The target, a sigma-E family RNA polymerase sigma-70 factor from Nakamurella, or possibly one domain of it: MEFEQFLDSELDALARYARAISGDREQAHDILAEAMIKTQKAWPRINHAENPVAYVRRIITNTLISQQRSWVSRHIFTTRTGELPDTAVAAGSATLETRDELDQRLRTLAPRQRAALVLRYYLDLDDEAIAAELQCSVSSVRSYISRGLSALRITYDRQDEHHG

The starting nanobody: QVQLVESGGGLVQAGGSLRLSCAASGFTFEIYAMWWYRQAPGKEREWVAAIFMRNGRTWYADSVKGRFTISRDNAKNTVYLQMNSLKPEDTAVYYCNVLVQGPSGRYKLYWGQGTQVTVSA

In silico complex, binder last:
């Protein structure tokens, strides 16, 4: 399969994934663009993978982790003159009303916690599939999810349990 | 509608230089990344260089590193490819593409029609 044909079929889903794991629309655009460049470069290897879409999601996730370190540094410098970013405040628990509200809350998490929650709740992957995608143990996945939910201090509405 | 127009191709002697331009129009939101690709006769299309439009970060294929430079002018929605120390193996049709998020929130990759670069020995 050619890289361009893969994009024609998968780009929308990959863009939604990038937006979900970033929690920030501007960062999502940056992550998606960089990940597509990396995917193009590695396309011969990815095209022969058992699951090319999961491979590319992994590239997106790793790109987030890398950019998240730079993003935090930029925000620290940007607020040095006046205020700290409000990263210490995932206080106050509330039932989330929409996916956009969840997306905003997700950006306060560590990147692996965020990715685990997105893979579980947006893509409905089980612990083993998430572990394979994040290249970690199943117990780490459970820990990321448990700590991620705790850090968000949220209870999902039952409407979020419907698939499709 | 999104439109990409490549220009600046031509005939040049080995060791020479050319500057390609890719003018993008028809989108009003933002540009995240643009790529240059090339296709030699009888070969598959290969990527050459990429630029992240917001911050100017760049990537290059190994075959062109140190010889080619990608750059942008965000005010003109234009990407450039400065090609120095050209070799006969750089002979190809050069294409640009761009990743654009449309009004519906969906991303799409758009291609230009290409510009011919010919490097004579």
């Amino acid at each position: 399969m050619e890289f361009e044909q893969f994009l024609d079929s998968e780009l929308d889903a990959l863009a939604r994934y990038a937006r979900a794991i970033s929690g920030d629309r501007e960062q999502a655009h940056d992550i998606l663009a960089e990940a597509m460049i990396k995917t193009q470069k590695a396309w011969p290897r990815i095209n022969h993978a058992e699951n090319p879409v999961a491979y590319v999601r992994r590239i997106i996730t790793n790109t987030l982790i890398s950019q998240q370190r730079s993003w935090v540094s930029r925000h620290i410098f940007t607020t040095r003159t006046g205020e700290l970013p409000d990263t210490a405040v995932a206080a106050g628990s509330a039932t989330l009303e929409t996916r956009d509200e969840l997306d905003q809350r997700l950006r306060t998490l560590a990147p692996r916690q965020r990715a685990a929650l997105v893979l579980r709740y947006y893509l409905d992957l089980d612990d083993e599939a998430i572990a394979a995608e994040l290249q970690c143990s199943v117990s780490s996945v459970r820990s990321y999810i448990s700590r991620g939910l705790s850090a968000l201090r949220i209870t999902y509405d039952r409407q979020d349990e419907h698939h499709g | 509608q999104v439109q990409l127009v490549e220009s600046g191709g031509g005939l040049v002697q080995a060791g020479g230089s050319l500057r390609l331009s890719c003018a993008a129009s028809g989108f009003t939101f933002e540009i995240y990344a643009m790529w240059w690709y090339r296709q030699a006769p009888g070969k598959e299309r290969e990527w050459v260089a990429a630029i992240f439009m917001r911050n100017g970060r760049t990537w290059y294929a190994d075959s062109v590193k140190g010889r080619f430079t990608i750059s942008r002018d965000n005010a003109k929605n234009t990407v450039y490819l400065q090609m120095n120390s050209l070799k006969p193996e750089d002979t190809a049709v050069y294409y640009c593409n761009v990743l654009v998020q449309g009004p519906s929130g969906r991303y799409k990759l758009y291609w230009g029609q290409g510009t011919q670069v010919t490097v004579s020995a």

Our site was a mostly helical surface spanning target residues 2 to 15 and 26 to 41. It mixed hydrophobic side chains (Leu7, Leu11, Met36, Ile37) with acidic ones (Glu4, Asp12, Asp30, Glu34), alongside His29, Gln40, Lys38 and Lys41. Numbering runs sequentially along each chain, with no antibody scheme. The structures were computed, and every verdict on binding is a prediction from a modeled interface, not a measurement.

## Round 1: Arg54→Ser

We began in CDR2, where Arg54 formed a salt bridge with the target's Asp30 and lay against Glu26, hydrogen-bonding to its backbone. Serine was predicted to diminish binding relative to the starting design, our incumbent. No reliable pose emerged, but a short, neutral side chain presumably could not replace the charge pair.

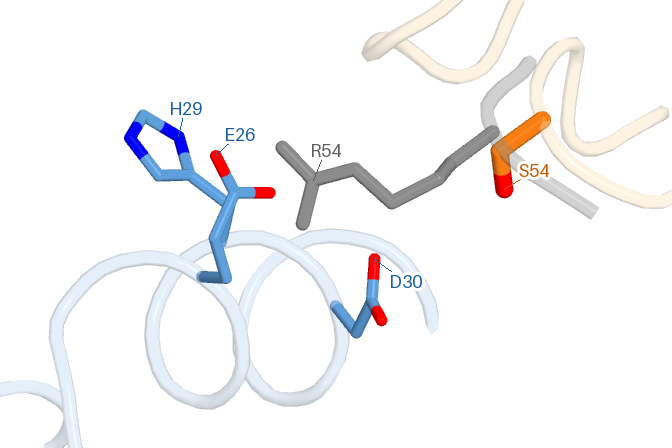
Arg54→Ser, with the old side chain in gray, the new one in orange, and target Glu26, His29 and Asp30 in blue. Each close-up shows one of several predicted models, with close polar atoms joined by dashes; a bond that most other predictions lack is treated as absent in the text.

## Round 2: Arg54→Leu

Next, the same arginine, partner to target Asp30, became leucine. Predicted binding diminished sharply. The new contacts were uncertain, but the two rounds together suggested that this acidic patch favors a long, positive side chain.

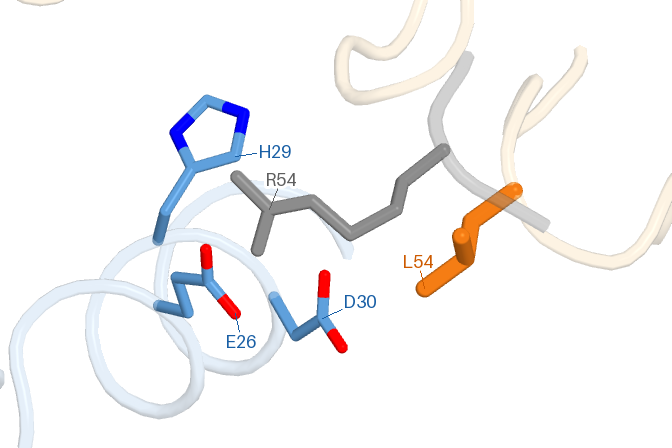
Arg54→Leu beside target Glu26, His29 and Asp30.

## Round 3: Ala33→Pro, Arg57→Pro

The binder's Ala33 only grazed the target's own Ala33, while Arg57 paired with target Glu34. Two prolines were predicted to diminish binding greatly, and left no trustworthy pose. Either the missing charge or strain in the loop backbones could have been responsible.

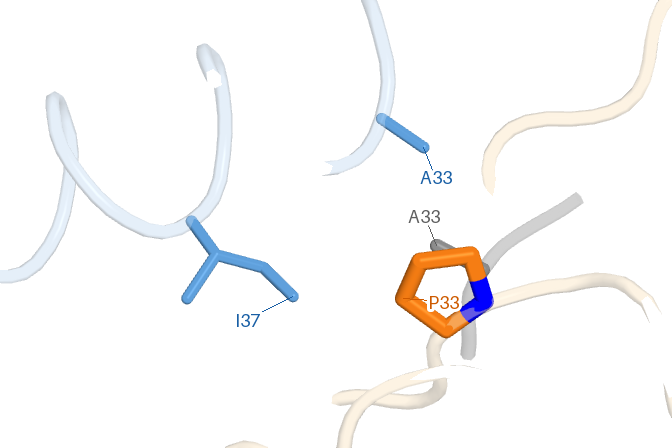
Binder Ala33→Pro near target Ala33 and Ile37.

## Round 4: Leu99→Ile, Arg106→Tyr, Tyr107→Asn

Now to CDR3. Leu99 touched target Leu11 and Leu32, and Arg106 paired with Asp12. Tyr107 covered target Leu11, Ala15 and Leu32 and hydrogen-bonded to His29 and Asp12. Together, the mutations diminished predicted binding. Removing the salt bridge was one plausible cause, though the variant could not be placed with confidence.

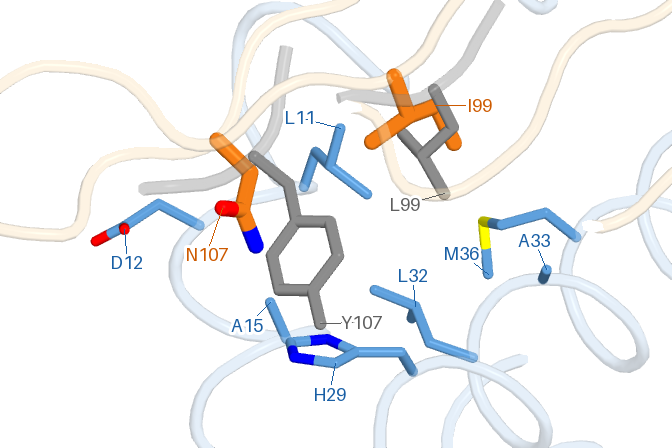
Tyr107→Asn and Leu99→Ile among target Leu11, Asp12, Ala15, His29 and Leu32.

## Round 5: Tyr32→Pro, Tyr107→Ala

Both tyrosines leaned on the target's His29, with Tyr107 also covering the hydrophobic patch nearby. Predicted binding was essentially unchanged, so the incumbent stayed. Pro32 touched target His29 and Ala33, while Ala107 kept Leu11 and its backbone hydrogen bond to Asp12. The binder's Gln101 added a backbone hydrogen bond to His29, perhaps helping offset the missing rings.

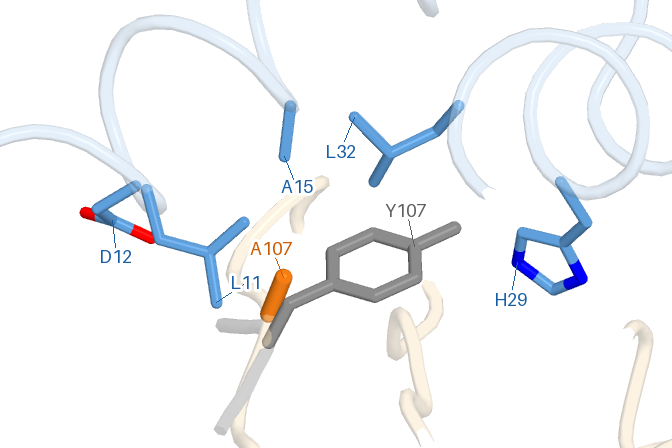
Tyr107→Ala facing target Leu11, Asp12, Ala15, His29 and Leu32.

## Round 6: Phe29→Trp

The binder's Phe29 had no lasting contact with the target. Tryptophan left predicted binding about level and was not kept. It found no partner either, which probably explained the indifference, despite small shifts in framework contacts.

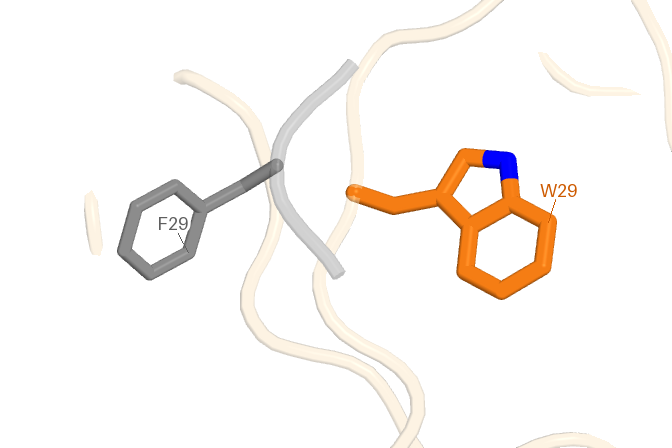
Phe29→Trp, with the old binder laid onto the new pose and no target residue close enough to draw.

## Round 7: Tyr32→Val, Leu99→Lys

Tyr32 rested on target His29, and Leu99 on Leu11 and Leu32. This pair was predicted to diminish binding severely. Without a dependable pose, we could only suspect the cost of burying lysine's charge among leucines.

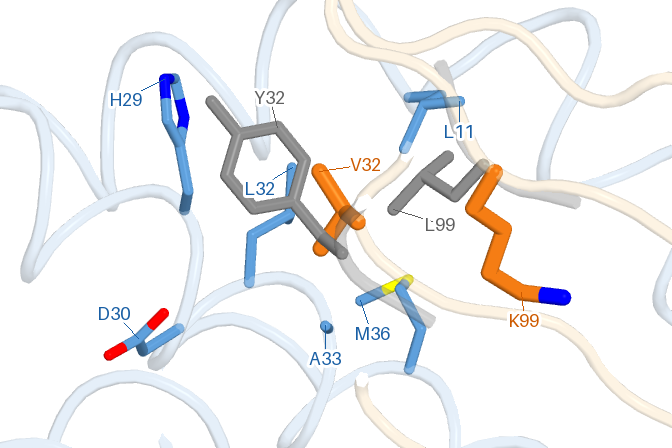
Tyr32→Val and Leu99→Lys, laid onto the earlier design's pose, near target Leu11, His29 and Leu32.

## Round 8: Phe52→Leu

Back in CDR2, Phe52 lay against target Asp30 and Ala33. Leucine was predicted to boost binding, and this variant became the incumbent. Leu52 retained only the Asp30 contact. The binder's Glu44 also lost its closeness to the like-charged target Glu2, but that had happened in round 6 without benefit. Perhaps leucine simply fitted more easily; the contacts gave no clear explanation.

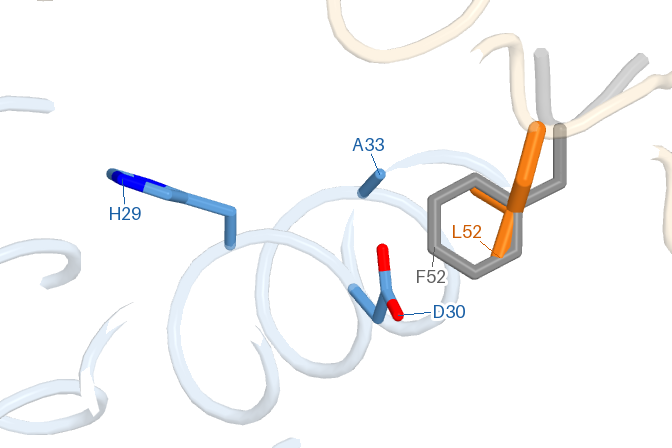
Phe52→Leu beside target His29, Asp30 and Ala33.

## Round 9: Tyr32→Trp, Ala50→Pro, Tyr107→Phe

Tyr32 touched target His29, Tyr107 hydrogen-bonded to it, and Ala50 sat on Ile37. Modeled binding diminished. Trp32 now hydrogen-bonded to target His29 and reached Leu32, Pro50 stayed on Ile37, and Phe107 held Leu11 and Ala15 but lost His29 and Leu32. Those losses, or proline's backbone constraint, may have outweighed the gains.

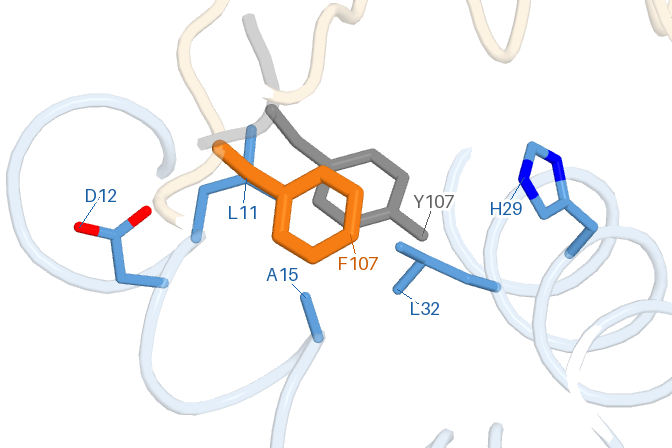
Tyr107→Phe with target Leu11, Asp12, Ala15, His29 and Leu32.

## Round 10: Phe29→Leu, Glu30→Ser, Leu109→Arg

Of these three, only Leu109 in CDR3 steadily touched the target, at Leu7. The combination boosted predicted binding, and all three mutations joined the incumbent. Arg109 kept Leu7 and formed a salt bridge with target Glu4, taking over from the binder's Arg45. Elsewhere, Trp35 reached target Met36, and Leu52 reached Glu34 and Ile37. Arginine, offering both a nonpolar stem and a charge, was the likeliest contributor, though this round did not isolate it.

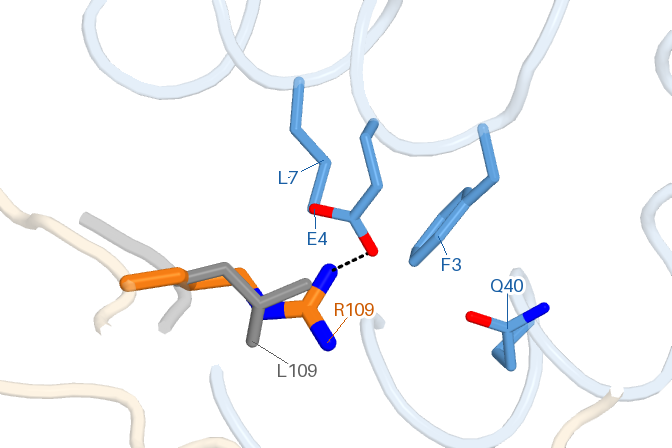
Leu109→Arg near target Phe3, Glu4, Leu7 and Gln40.

## Round 11: Asn55→Arg, Arg106→Lys

Asn55 in CDR2 had no regular partner, while Arg106 paired with target Asp12. Predicted binding hardly moved, and the incumbent remained. Lys106 preserved the salt bridge, and Arg55 added one to target Glu34. However, the binder's Arg57 now sat near target Lys38, a repulsion that may have canceled any benefit.

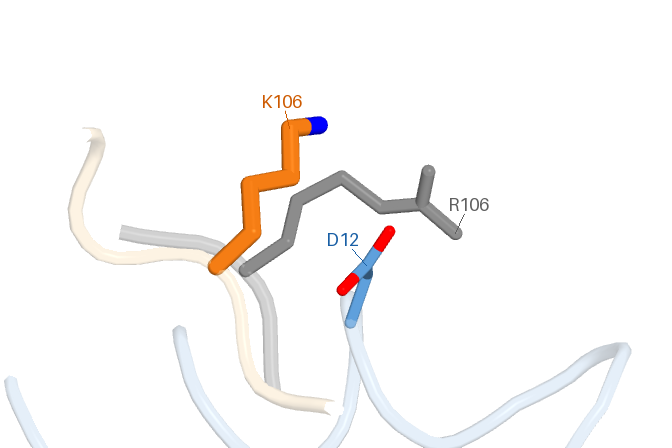
Arg106→Lys opposite target Asp12.

## Round 12: Leu52→Ser, Arg57→Asn, Arg109→Val

Leu52 by now covered target Ala33, Glu34 and Ile37, while Arg57 and Arg109 paired with Glu34 and Glu4. The trio was predicted to diminish binding. Ser52 merely brushed target Asp30, Asn57 had no steady partner, and Val109 touched Leu7 and Leu11. Giving up two salt bridges and the leucine's packing probably cost more than the new contacts repaid.

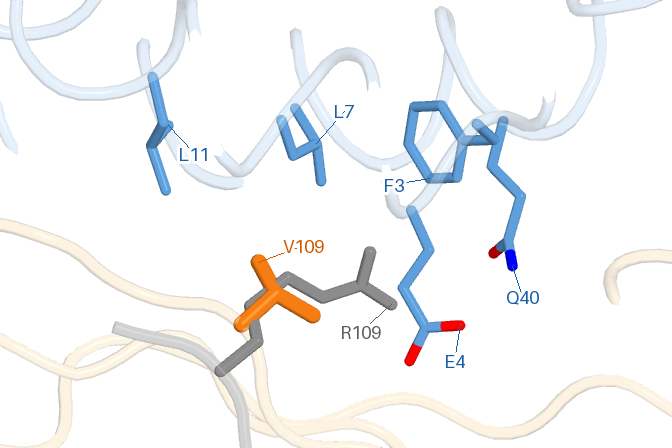
Arg109→Val near target Phe3, Glu4, Leu7 and Leu11.

## Round 13: Trp59→Arg

In CDR2, Trp59 lay across target Glu34 and Ile37. With arginine there, predicted binding diminished. Arg59 kept Ile37 and gained a salt bridge to Glu34, but approached the target's positive Lys38. A broad, neutral ring apparently suited this patch of mixed charges better.

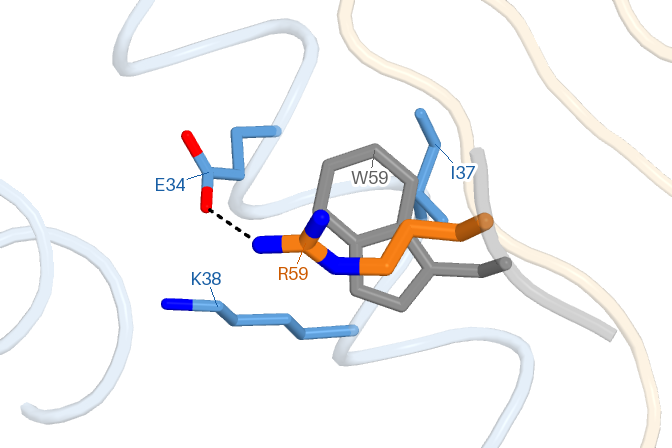
Trp59→Arg against target Glu34, Ile37 and Lys38.

## Round 14: Arg109→Phe

Here Arg109, which engaged target Glu4 and Leu7, changed alone. Phenylalanine was predicted to diminish binding. Its ring touched target Leu7 and Met36 but could not pair with Glu4, suggesting that the charge was worth more than extra hydrophobic contact.

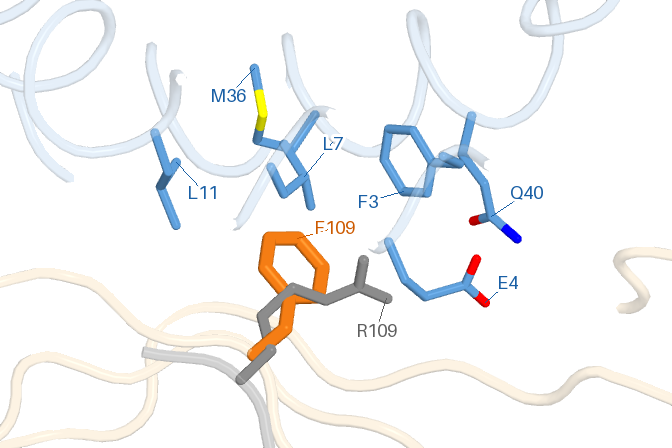
Arg109→Phe among target Glu4, Leu7, Leu11 and Met36.

## Round 15: Tyr32→Glu, Leu99→Thr

Tyr32 still rested on target His29, and Leu99 now touched target Ala33. The pair was predicted to boost binding and was carried forward. Glu32 kept His29, despite sitting near the target's negative Asp30. Thr99 met target Met36, and the binder's Trp35 gained Phe3 and Gln40. A smaller residue at 99 may have let the surfaces settle together, but neither mutation could be credited alone.

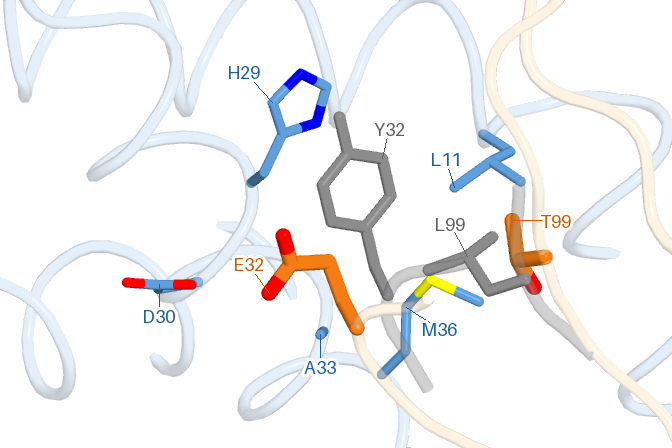
Tyr32→Glu and Leu99→Thr with target His29, Asp30, Ala33 and Met36.

## Round 16: Gln101→Ser, Gly102→Leu, Arg109→Ser

In CDR3, Gln101 hydrogen-bonded to target His29, Gly102 had no stable contact, and Arg109 held Glu4 and Leu7. Predicted binding diminished steeply, with no convincing pose. Shortening two contacting side chains could have done this, as could replacing a flexible glycine.

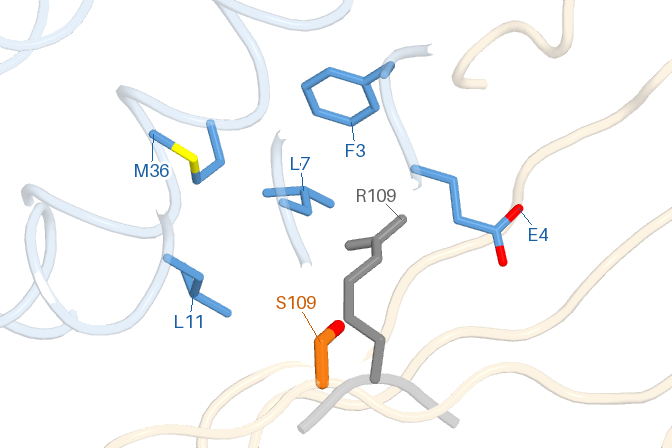
Arg109→Ser near target Phe3, Glu4 and Leu7.

## Round 17: Glu32→Lys, Trp35→Ser, Arg109→Tyr

Glu32 touched target His29, Trp35 spanned Phe3, Met36, Ile37 and Gln40, and Arg109 paired with Glu4. These mutations diminished predicted binding, leaving the incumbent in place. Lys32 kept target His29, Ser35 only hydrogen-bonded to Gln40, and Tyr109 lay on Phe3 and Leu7. Losing the tryptophan's packing probably hurt, along with the vanished salt bridges to target Glu4 and, from the binder's Asp62, Lys41.

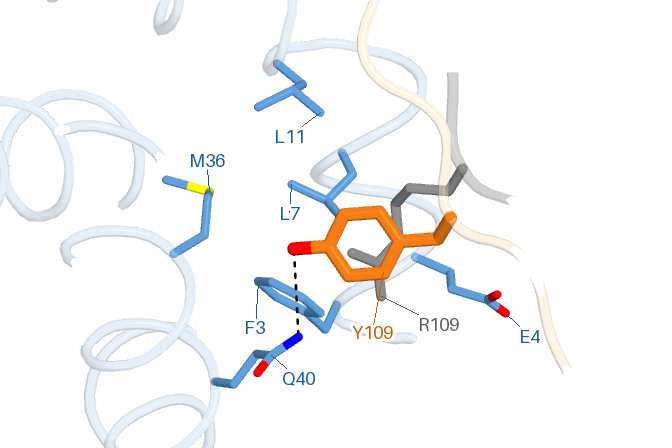
Arg109→Tyr beside target Phe3, Glu4, Leu7 and Gln40.

## The design and its lessons

The best design came from round 15 and carried Phe29→Leu, Glu30→Ser, Tyr32→Glu, Phe52→Leu, Leu99→Thr and Leu109→Arg. It was predicted to bind far better than the start, with moderate confidence in the modeled interface.

Its sequence: QVQLVESGGGLVQAGGSLRLSCAASGFTLSIEAMWWYRQAPGKEREWVAAILMRNGRTWYADSVKGRFTISRDNAKNTVYLQMNSLKPEDTAVYYCNVTVQGPSGRYKRYWGQGTQVTVSA

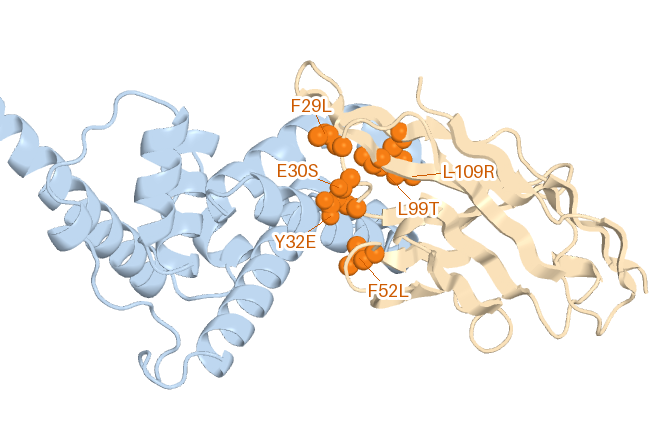
The whole final complex, with the target pale blue, the binder pale orange, and side chains that differ from the start as orange spheres.

So what did this target want? The predictions favored long, positive side chains facing its acids. Single mutations supported Arg54 opposite target Asp30 and Arg109 opposite Glu4. Less directly, the results supported Arg57 at Glu34, and arginine or lysine at 106 for Asp12.

Between those charges, they favored neutral packing around target Met36 and Ile37: leucine at binder position 52, tryptophan at 59 and probably at 35, and perhaps a compact residue at 99. Binder positions 32 and 107 tolerated very different side chains in some combinations.

The predictions argued against removing the salt bridges or placing positive charge beside target Lys38. More tentatively, since these came only with other mutations, they also disfavored lysine at binder position 99 and proline at 33, 50 or 57.